How do you get a small protein to hold on to a surface that mixes greasy side chains, charged groups and strand backbone, when every polar group it covers must give up its water? That was the problem posed by our target, a tetratricopeptide repeat protein from Verrucomicrobiota, or possibly one domain of it.

The target sequence was: MDILVGASVAELVRDEVYLRSVARVQVKGKTKPVDVFTFTAARGEETDPEFLKWLETYEEALEKFRVRHFTDAKILFSRFLEFYPDDLLAKMYLHRALQYEQAPPDEAWEAIEVFKKK

The starting design was this minibinder of 67 residues: SNAGLDIEPVKDKDGNVAVLIIPADGKKVSKKDALKALRKALKEAKKDSPEERKKALQAFVDLMEKQ

Backbone model:
């Protein structure tokens, strides 16, 4: 089971844990989308420091994706995947960046994910 | 409530795939309470193998793509 936190919770715990951006999500009952992060590791635990460094490239790629710079996002996600080829989030976003480069979403698209609870 | 937090299960057809921890509307949440909720969720999740965690993340990704 994956553990996710919204941005305001992330800010409260960021000095204790490493987090990774997942998506911007419209949650039922909320007026604004929520930036969602996944737990990656506790600070002070042994973890792969190279992976944590490469997450900077992943985060940059995601920012490019969110501002509709799909070619730049594709390049950066591809670089990340050269080193972490089994990463599910980067693979998903690379696939979307490839699709949107060829067929851009409409102007109202804001990279907001919607999912139903239960 | 959990000290002003919503702890939202995210489910697919096969069960829970994630837990989302966000503030309840209009509530202020302390760092202490946020850490407590996160640690409790991590303790419950730590029983999963690396493969189970990877499958859970994939299931959450699939839910995002449906809507």
């Amino acid at each position: 089971m994956d553990i996710l936190v919204g941005a305001s919770v992330a800010e409260l715990v960021r000095d204790e844990v490493y987090l990774r951006s997942v998506a911007r999500v419209q949650v039922k009952g909320k007026t604004k989308p929520v930036d969602v992060f996944t737990f990656t590791a506790a600070r002070g635990e042994e973890t792969d420091p190279e992976f944590l460094k490469w997450l900077e490239t992943y985060e940059e790629a995601l920012e490019k994706f969110r501002v509709r710079h799909f070619t730049d996002a594709k390049i950066l996600f591809s670089r990340f995947l050269e080193f972490y080829p089994d990463d599910l989030l980067a693979k998903m976003y690379l696939h979307r960046a490839l699709q949107y480069e060829q067929a851009p979403p409409d102007e109202a698209w804001e990279a907001i994910e919607v999912f139903k609870k239960k | 409530s959990n000290a002003g937090l919503d702890i939202e299960p995210v489910k697919d057809k096969d069960g829970n795939v994630a837990v989302l921890i966000i503030p309840a509307d209009g509530k202020k949440v302390s760092k202490k309470d946020a850490l407590k909720a996160l640690r409790k969720a991590l303790k419950e999740a730590k029983k999963d193998s690396p493969e189970e965690r990877k499958k859970a993340l994939q299931a959450f990704v699939d839910l995002m793509e449906k809507q």

Nobody measured binding here; the structures and outcomes were all computed predictions. In each trial, a script made changes to the current lead, the best design up to then, and they were carried forward only if the prediction improved. I'll always mark the target's residues as such; all others are the binder's.

The first trial put glutamine in place of Leu20 and arginine in place of Ala34, and predicted affinity decreased sharply from that of the starting design. Leu20, on the binder's second strand, had rested against target Leu4, Val5 and Val36, while Ala34, on the first helix, had met target Leu12. The variant could not be placed reliably, so I can only infer that polar groups suited these oily surfaces poorly.

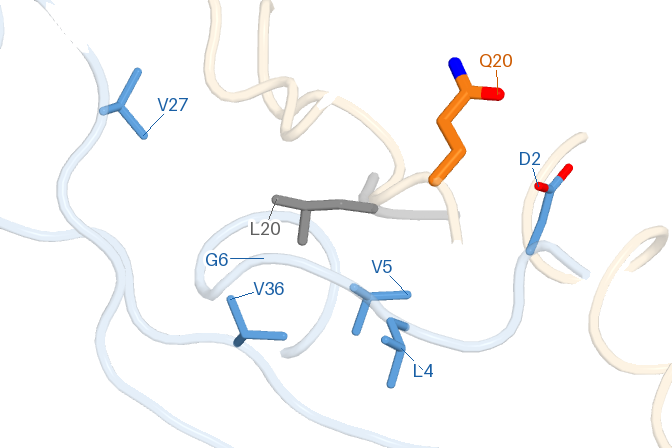
Glutamine in place of Leu20 near target Leu4, Val5 and Val36, with the old side chain gray, the new one orange and target residues blue. Only one of the repeated predictions is pictured each time, with dashes for its possible hydrogen bonds; the description keeps to bonds found in a majority of the models.

When the binder carried phenylalanine in place of Asp6, glutamate in place of Ala34 and leucine in place of Val61, its affinity was expected to fall steeply. Position 6 traded a salt bridge with target Lys30 for contact with target Val27, and Glu34 brought a charge against target Leu12. Either could have outweighed the wider reach of Leu61, on the second helix, which kept target Met92 and added target Leu88 and Leu89.

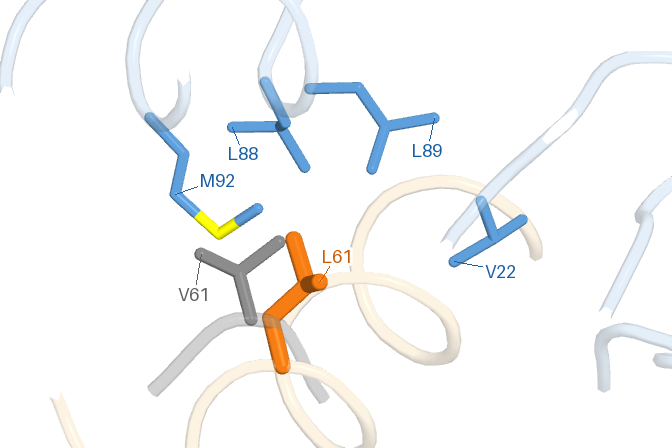
Leucine in place of Val61, beside target Leu88, Leu89 and Met92.

What was modeled next was leucine in place of both Val17 and Glu65, and it appeared to impair binding. Position 17 kept its backbone hydrogen bond to target Asp2, and position 65, on the third strand, still lay against target Met92. The contacts did not explain the decline.

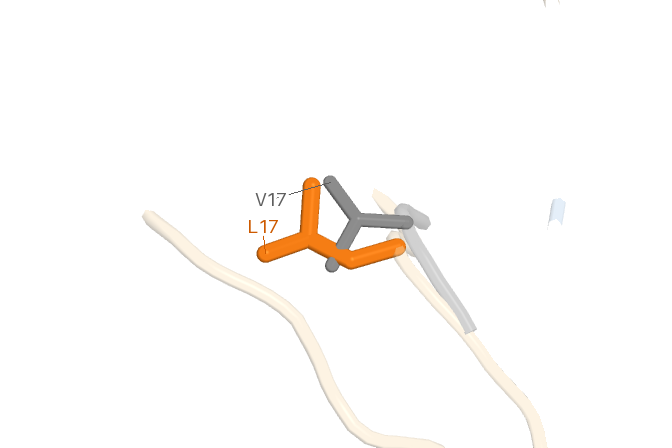
Leucine in place of the binder's Val17, with no target residue near enough to draw.

With lysine in place of Val17, phenylalanine in place of Leu38 and serine in place of Asp48, predicted affinity increased over the starting design. From the first helix, Leu38 had touched target Val13 and Val17; the ring also reached target Ile3 and Val5, plausibly filling a hydrophobic hollow between the target's helix and strand. Lys17 kept its backbone bond and added contact with target Met1, while Ser48, in a loop, preserved a hydrogen bond to that methionine's backbone. The credit could not be divided, and all three changes entered the current lead.

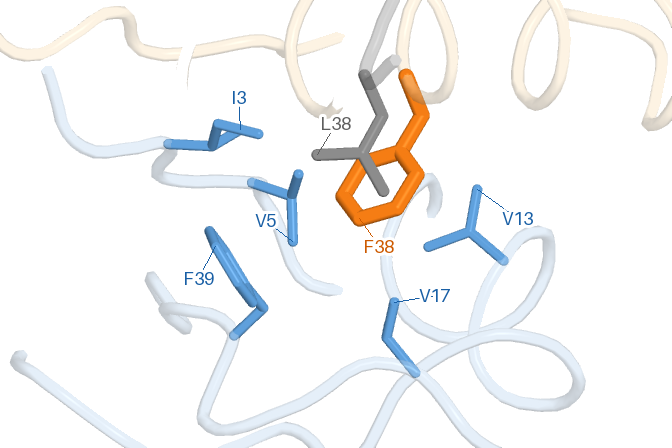
Phenylalanine in place of Leu38, among target Ile3, Val5, Val13, Val17 and Phe39.

Once the binder carried glutamine in place of Ala41 and alanine in place of Lys66, its affinity was predicted to rise. Gln41 stayed on target Ile3, as alanine had. Lys66 had sat near target Arg96, positive beside positive, whereas Ala66 made a backbone hydrogen bond to target Glu113. Further backbone bonds joined Asp62 to target Lys116 and Gln67 to target Ile112. Removing the repulsion may have let the binder's tail settle, and this design became the current lead.

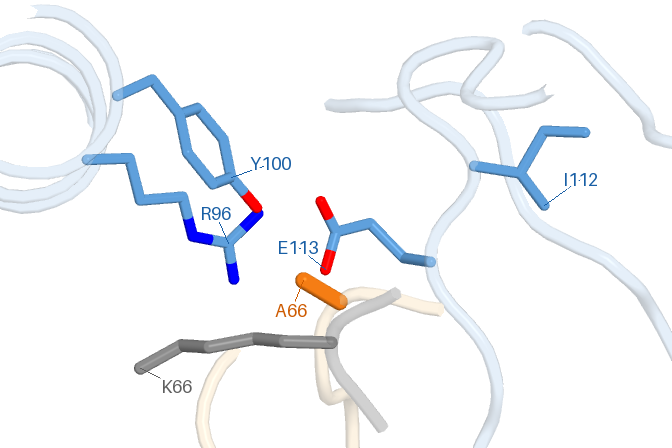
Alanine in place of Lys66, near target Arg96, Ile112 and Glu113.

The next model had threonine in place of Val19, aspartate in place of Pro23 and valine in place of Arg53, and predicted binding was badly impaired. Val19 had paired its backbone with target Asp2 and Leu4, Pro23 had leaned on target Val9, and Arg53 had formed a salt bridge with target Asp2. No dependable complex emerged to show which change mattered, and the current lead stood.

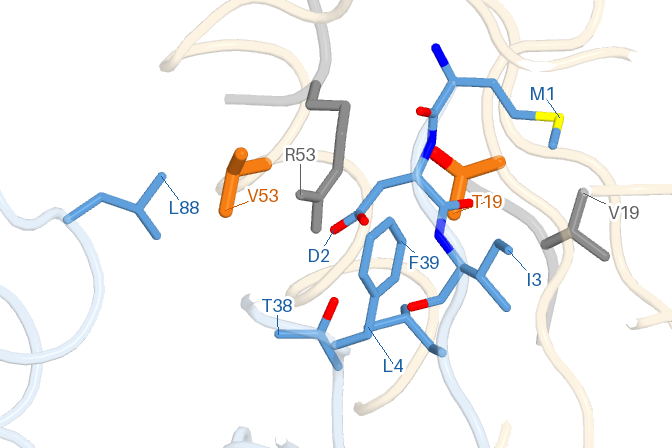
Valine in place of Arg53 and threonine in place of Val19, overlaid on the earlier pose near target Met1, Asp2, Leu4 and Phe39.

Computed affinity with isoleucine in place of Glu8 and phenylalanine in place of Ala45 increased relative to the current lead. Position 8, which had lacked a steady partner, merely grazed target Val27. Phe45, on the first helix, covered target Met1, Ile3 and Phe39 as alanine had, and extended to target Asp2; Phe38 now met target Phe39 too. A fuller aromatic cluster perhaps outweighed the loss of the Arg53 salt bridge and the Ser48 hydrogen bond. Both changes joined the current lead.

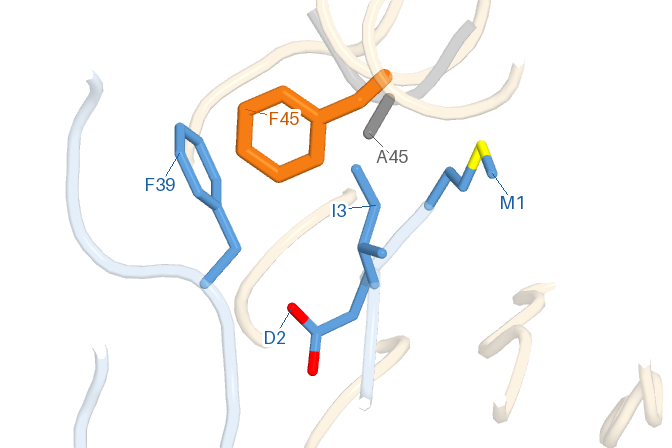
Phenylalanine in place of Ala45, beside target Met1, Asp2, Ile3 and Phe39.

Given tyrosine in place of Phe45 and glutamate in place of Arg53, the binder was expected to lose a great deal of affinity. Tyrosine kept the same partners, and position 53, on the second helix, still only brushed target Met1 and Asp2, so the contacts offered little explanation. Burying a hydroxyl, or setting an acid near that aspartate, might have been costly.

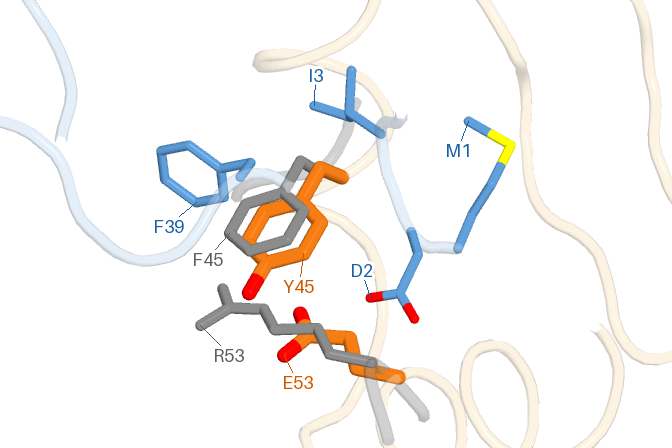
Tyrosine in place of Phe45 and glutamate in place of Arg53, near target Met1, Asp2, Ile3 and Phe39.

What was modeled in the ninth trial was leucine in place of Phe38 and alanine in place of Phe45, and it appeared to impair binding severely. Position 38 let go of target Ile3, Val5 and Phe39, and position 45 retained only target Ile3. Because nothing else was changed, this showed that the rings mattered to the prediction, though not how much each contributed.

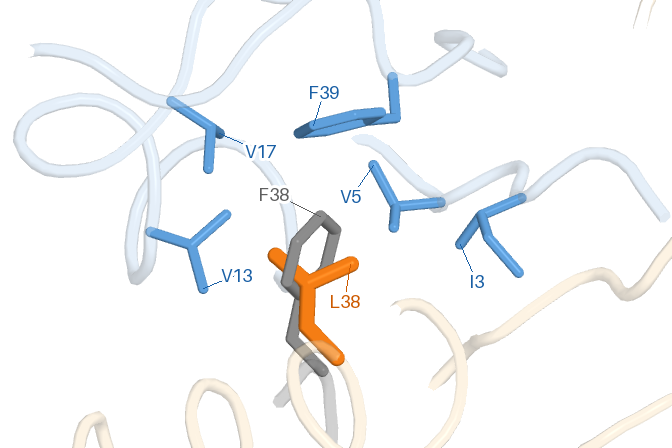
Leucine in place of Phe38, with target Ile3, Val5, Val13, Val17 and Phe39.

Predicted affinity with glutamate in place of Ala34 and serine in place of Leu35 dropped far below that of the current lead. Leu35 had nestled against target Val13 and Glu16, but serine found no lasting contact. Glu34 only skimmed target Leu12, where alanine had sat closely, and Lys31 lost its salt bridge to target Asp15. Polar side chains had apparently loosened the fit between the helices.

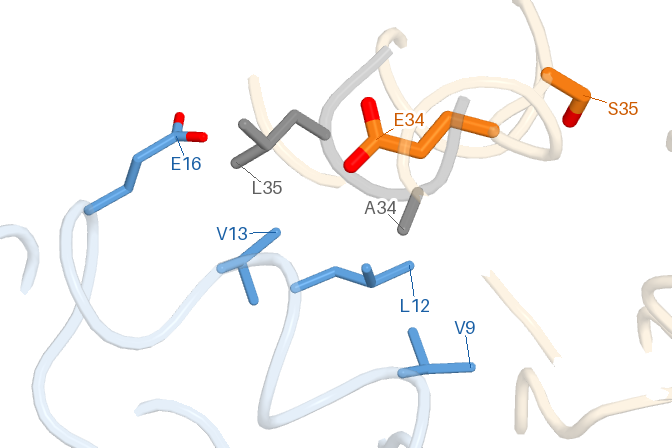
Glutamate in place of Ala34 and serine in place of Leu35, facing target Leu12, Val13 and Glu16.

When the binder carried valine in place of Lys31 and alanine in place of both Gln41 and Phe45, its computed affinity fell. Valine could not replace the salt bridge to target Asp15 and hardly reached target Leu12. Position 41 lost target Met1, and position 45 lost target Asp2. The drop was milder than when both rings were removed, which fitted a contribution from Phe38 without proving it.

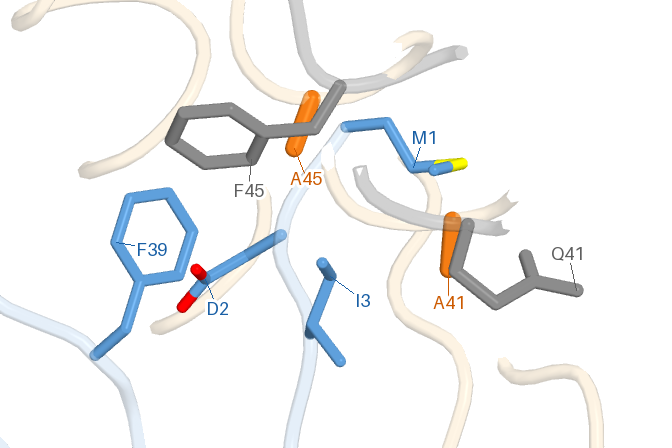
Alanine in place of Phe45 and Gln41, near target Met1, Asp2, Ile3 and Phe39.

Then came valine in place of Ile8, leucine in place of Ala24 and tyrosine in place of Arg53, which in the model greatly weakened binding. Val8 found target Lys117, loop position 24 stayed at the fringe of target Lys30, and Tyr53 lost even arginine's light touch. Elsewhere, Phe38 slipped off target Val13, and Gln41 and Glu44 off target Met1, so the damage may have been indirect.

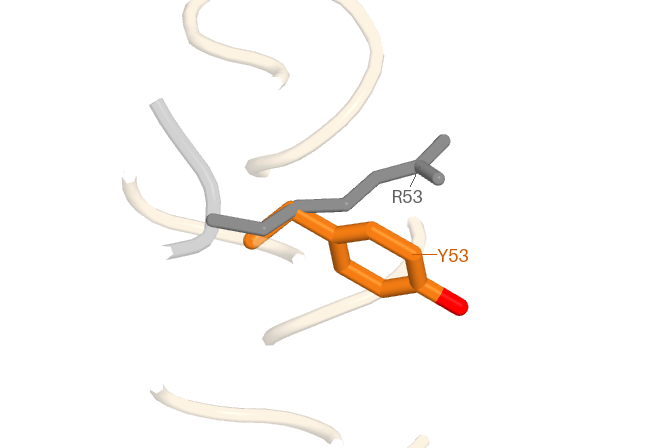
Tyrosine in place of Arg53, with the old binder overlaid on the new pose and no target residue close enough to draw.

With isoleucine in place of both Ala24 and Lys31, and serine in place of Ala34, expected affinity decreased drastically against the current lead. Ala24 had contributed little contact, but Lys31 and Ala34 had both lain on target Leu12, and isoleucine had no charge to offer target Asp15. Those were plausible causes, though there was no trustworthy arrangement in which to check them.

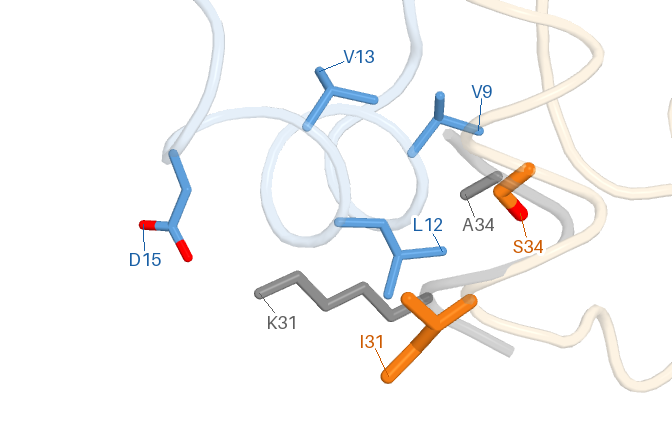
Isoleucine in place of Lys31 and serine in place of Ala34, near target Leu12 and Asp15.

For a binder carrying histidine in place of Lys46, leucine in place of Arg53 and phenylalanine in place of Glu65, affinity was predicted to fall a long way. Phe65 spread over target Met92, Tyr93, Arg96 and Glu113, but gave up the backbone pairing with target Val114. His46 lost lysine's salt bridge to target Glu45, and Leu53 settled on target Met1 while Phe45 left it. The new hydrophobic contact seemingly did not repay these losses.

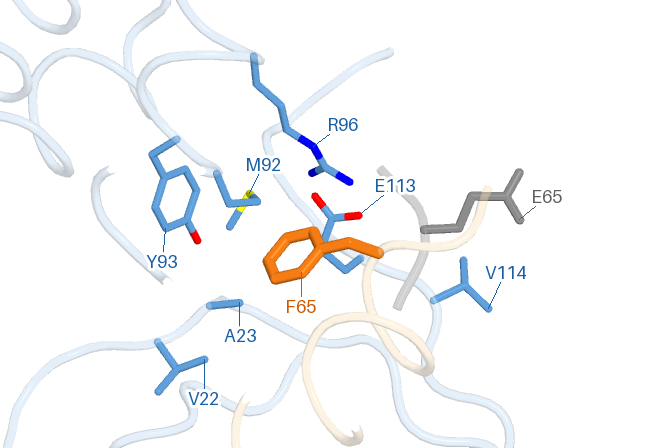
Phenylalanine in place of Glu65, among target Met92, Tyr93, Arg96, Glu113 and Val114.

What was modeled after that was lysine in place of Leu20 and alanine in place of Leu35, and it appeared to harm binding greatly. No credible pose came out. Presumably a charge was unwelcome among target Leu4, Val5 and Val36, or alanine was too short to reach target Val13 as leucine had, or both.

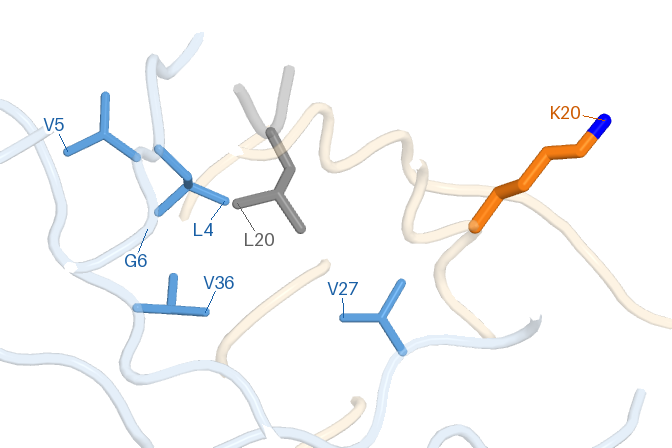
Lysine in place of Leu20, overlaid on the earlier pose beside target Leu4, Val5 and Val36.

Predicted affinity with histidine in place of Arg53, arginine in place of Glu65 and valine in place of Ala66 was roughly maintained. His53 brushed target Met1 and Asp2 just as arginine had, and Val66 lost the bond to target Glu113. Arg65 kept the backbone pairing with target Val114, which may be why reversing its charge was tolerated. These changes were not carried forward.

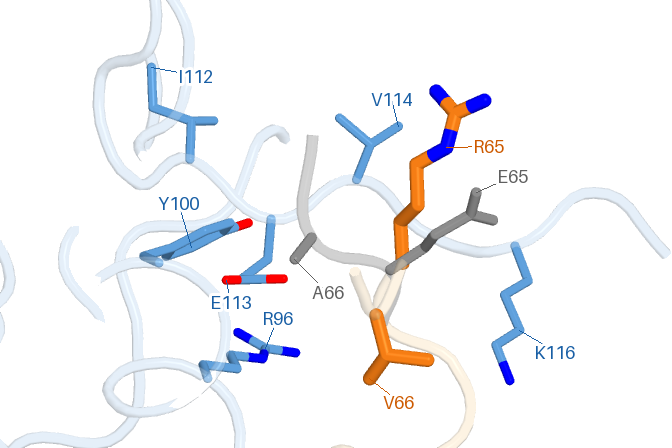
Arginine in place of Glu65 and valine in place of Ala66, near target Arg96, Glu113, Val114 and Lys116.

When the binder carried phenylalanine in place of Ser48 and histidine in place of Lys54, its affinity was expected to fall. The ring at 48 simply stayed on target Met1, while position 54 exchanged a hydrogen bond to the backbone of target Asp86 for contact with target Leu88. Phe60 lost target Val25 and Val36, and Asp62 its bond to target Lys116, suggesting that the second helix sat less well.

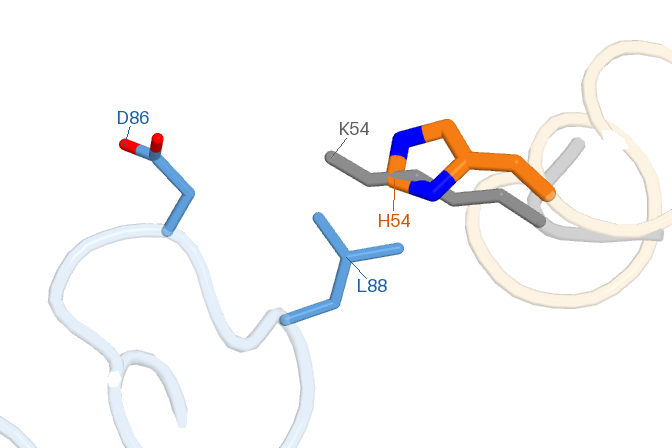
Histidine in place of Lys54, beside target Asp86 and Leu88.

The best design overall was therefore the one from the seventh trial, predicted to bind far better than the start. It had acquired Ile8, Lys17, Phe38, Gln41, Phe45, Ser48 and Ala66, and its interface was modeled with confidence.

Its sequence was: SNAGLDIIPVKDKDGNKAVLIIPADGKKVSKKDALKAFRKQLKEFKKSSPEERKKALQAFVDLMEAQ

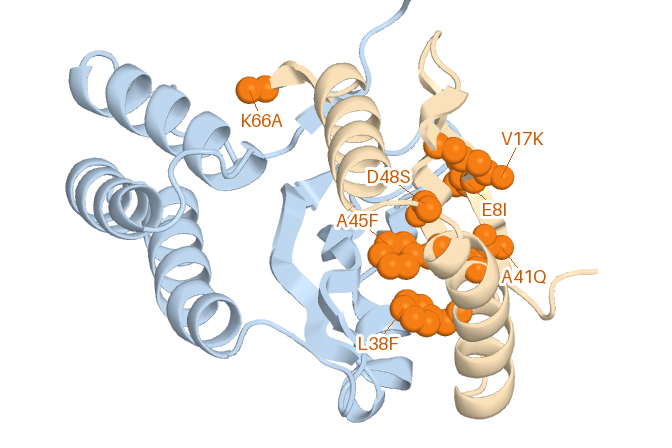
The whole final complex, with the target pale blue, the binder pale orange and side chains that differ from the start as orange spheres.

So what did this target want? The predictions favored backbone pairing, from binder positions 17, 19 and 21 to target Asp2, Leu4 and Gly6, and from positions 63, 65 and 67 to target Lys116, Val114 and Ile112. They favored phenylalanines at 38 and 45 around target Ile3 and Phe39, the best isolated side-chain effect. On less direct evidence, they favored keeping leucines at 20 and 35, a small alanine at 34, Phe60 on its hydrophobic patch, and lysines at 31 and 46 opposite target Asp15 and Glu45, along with a neutral residue at 66 near target Arg96. The things to avoid, each seen only alongside other changes, were polar or charged side chains at 20, 34 and 35, and extra hydrophobic contact bought at the price of backbone hydrogen bonds or the salt bridges from the binder's first helix.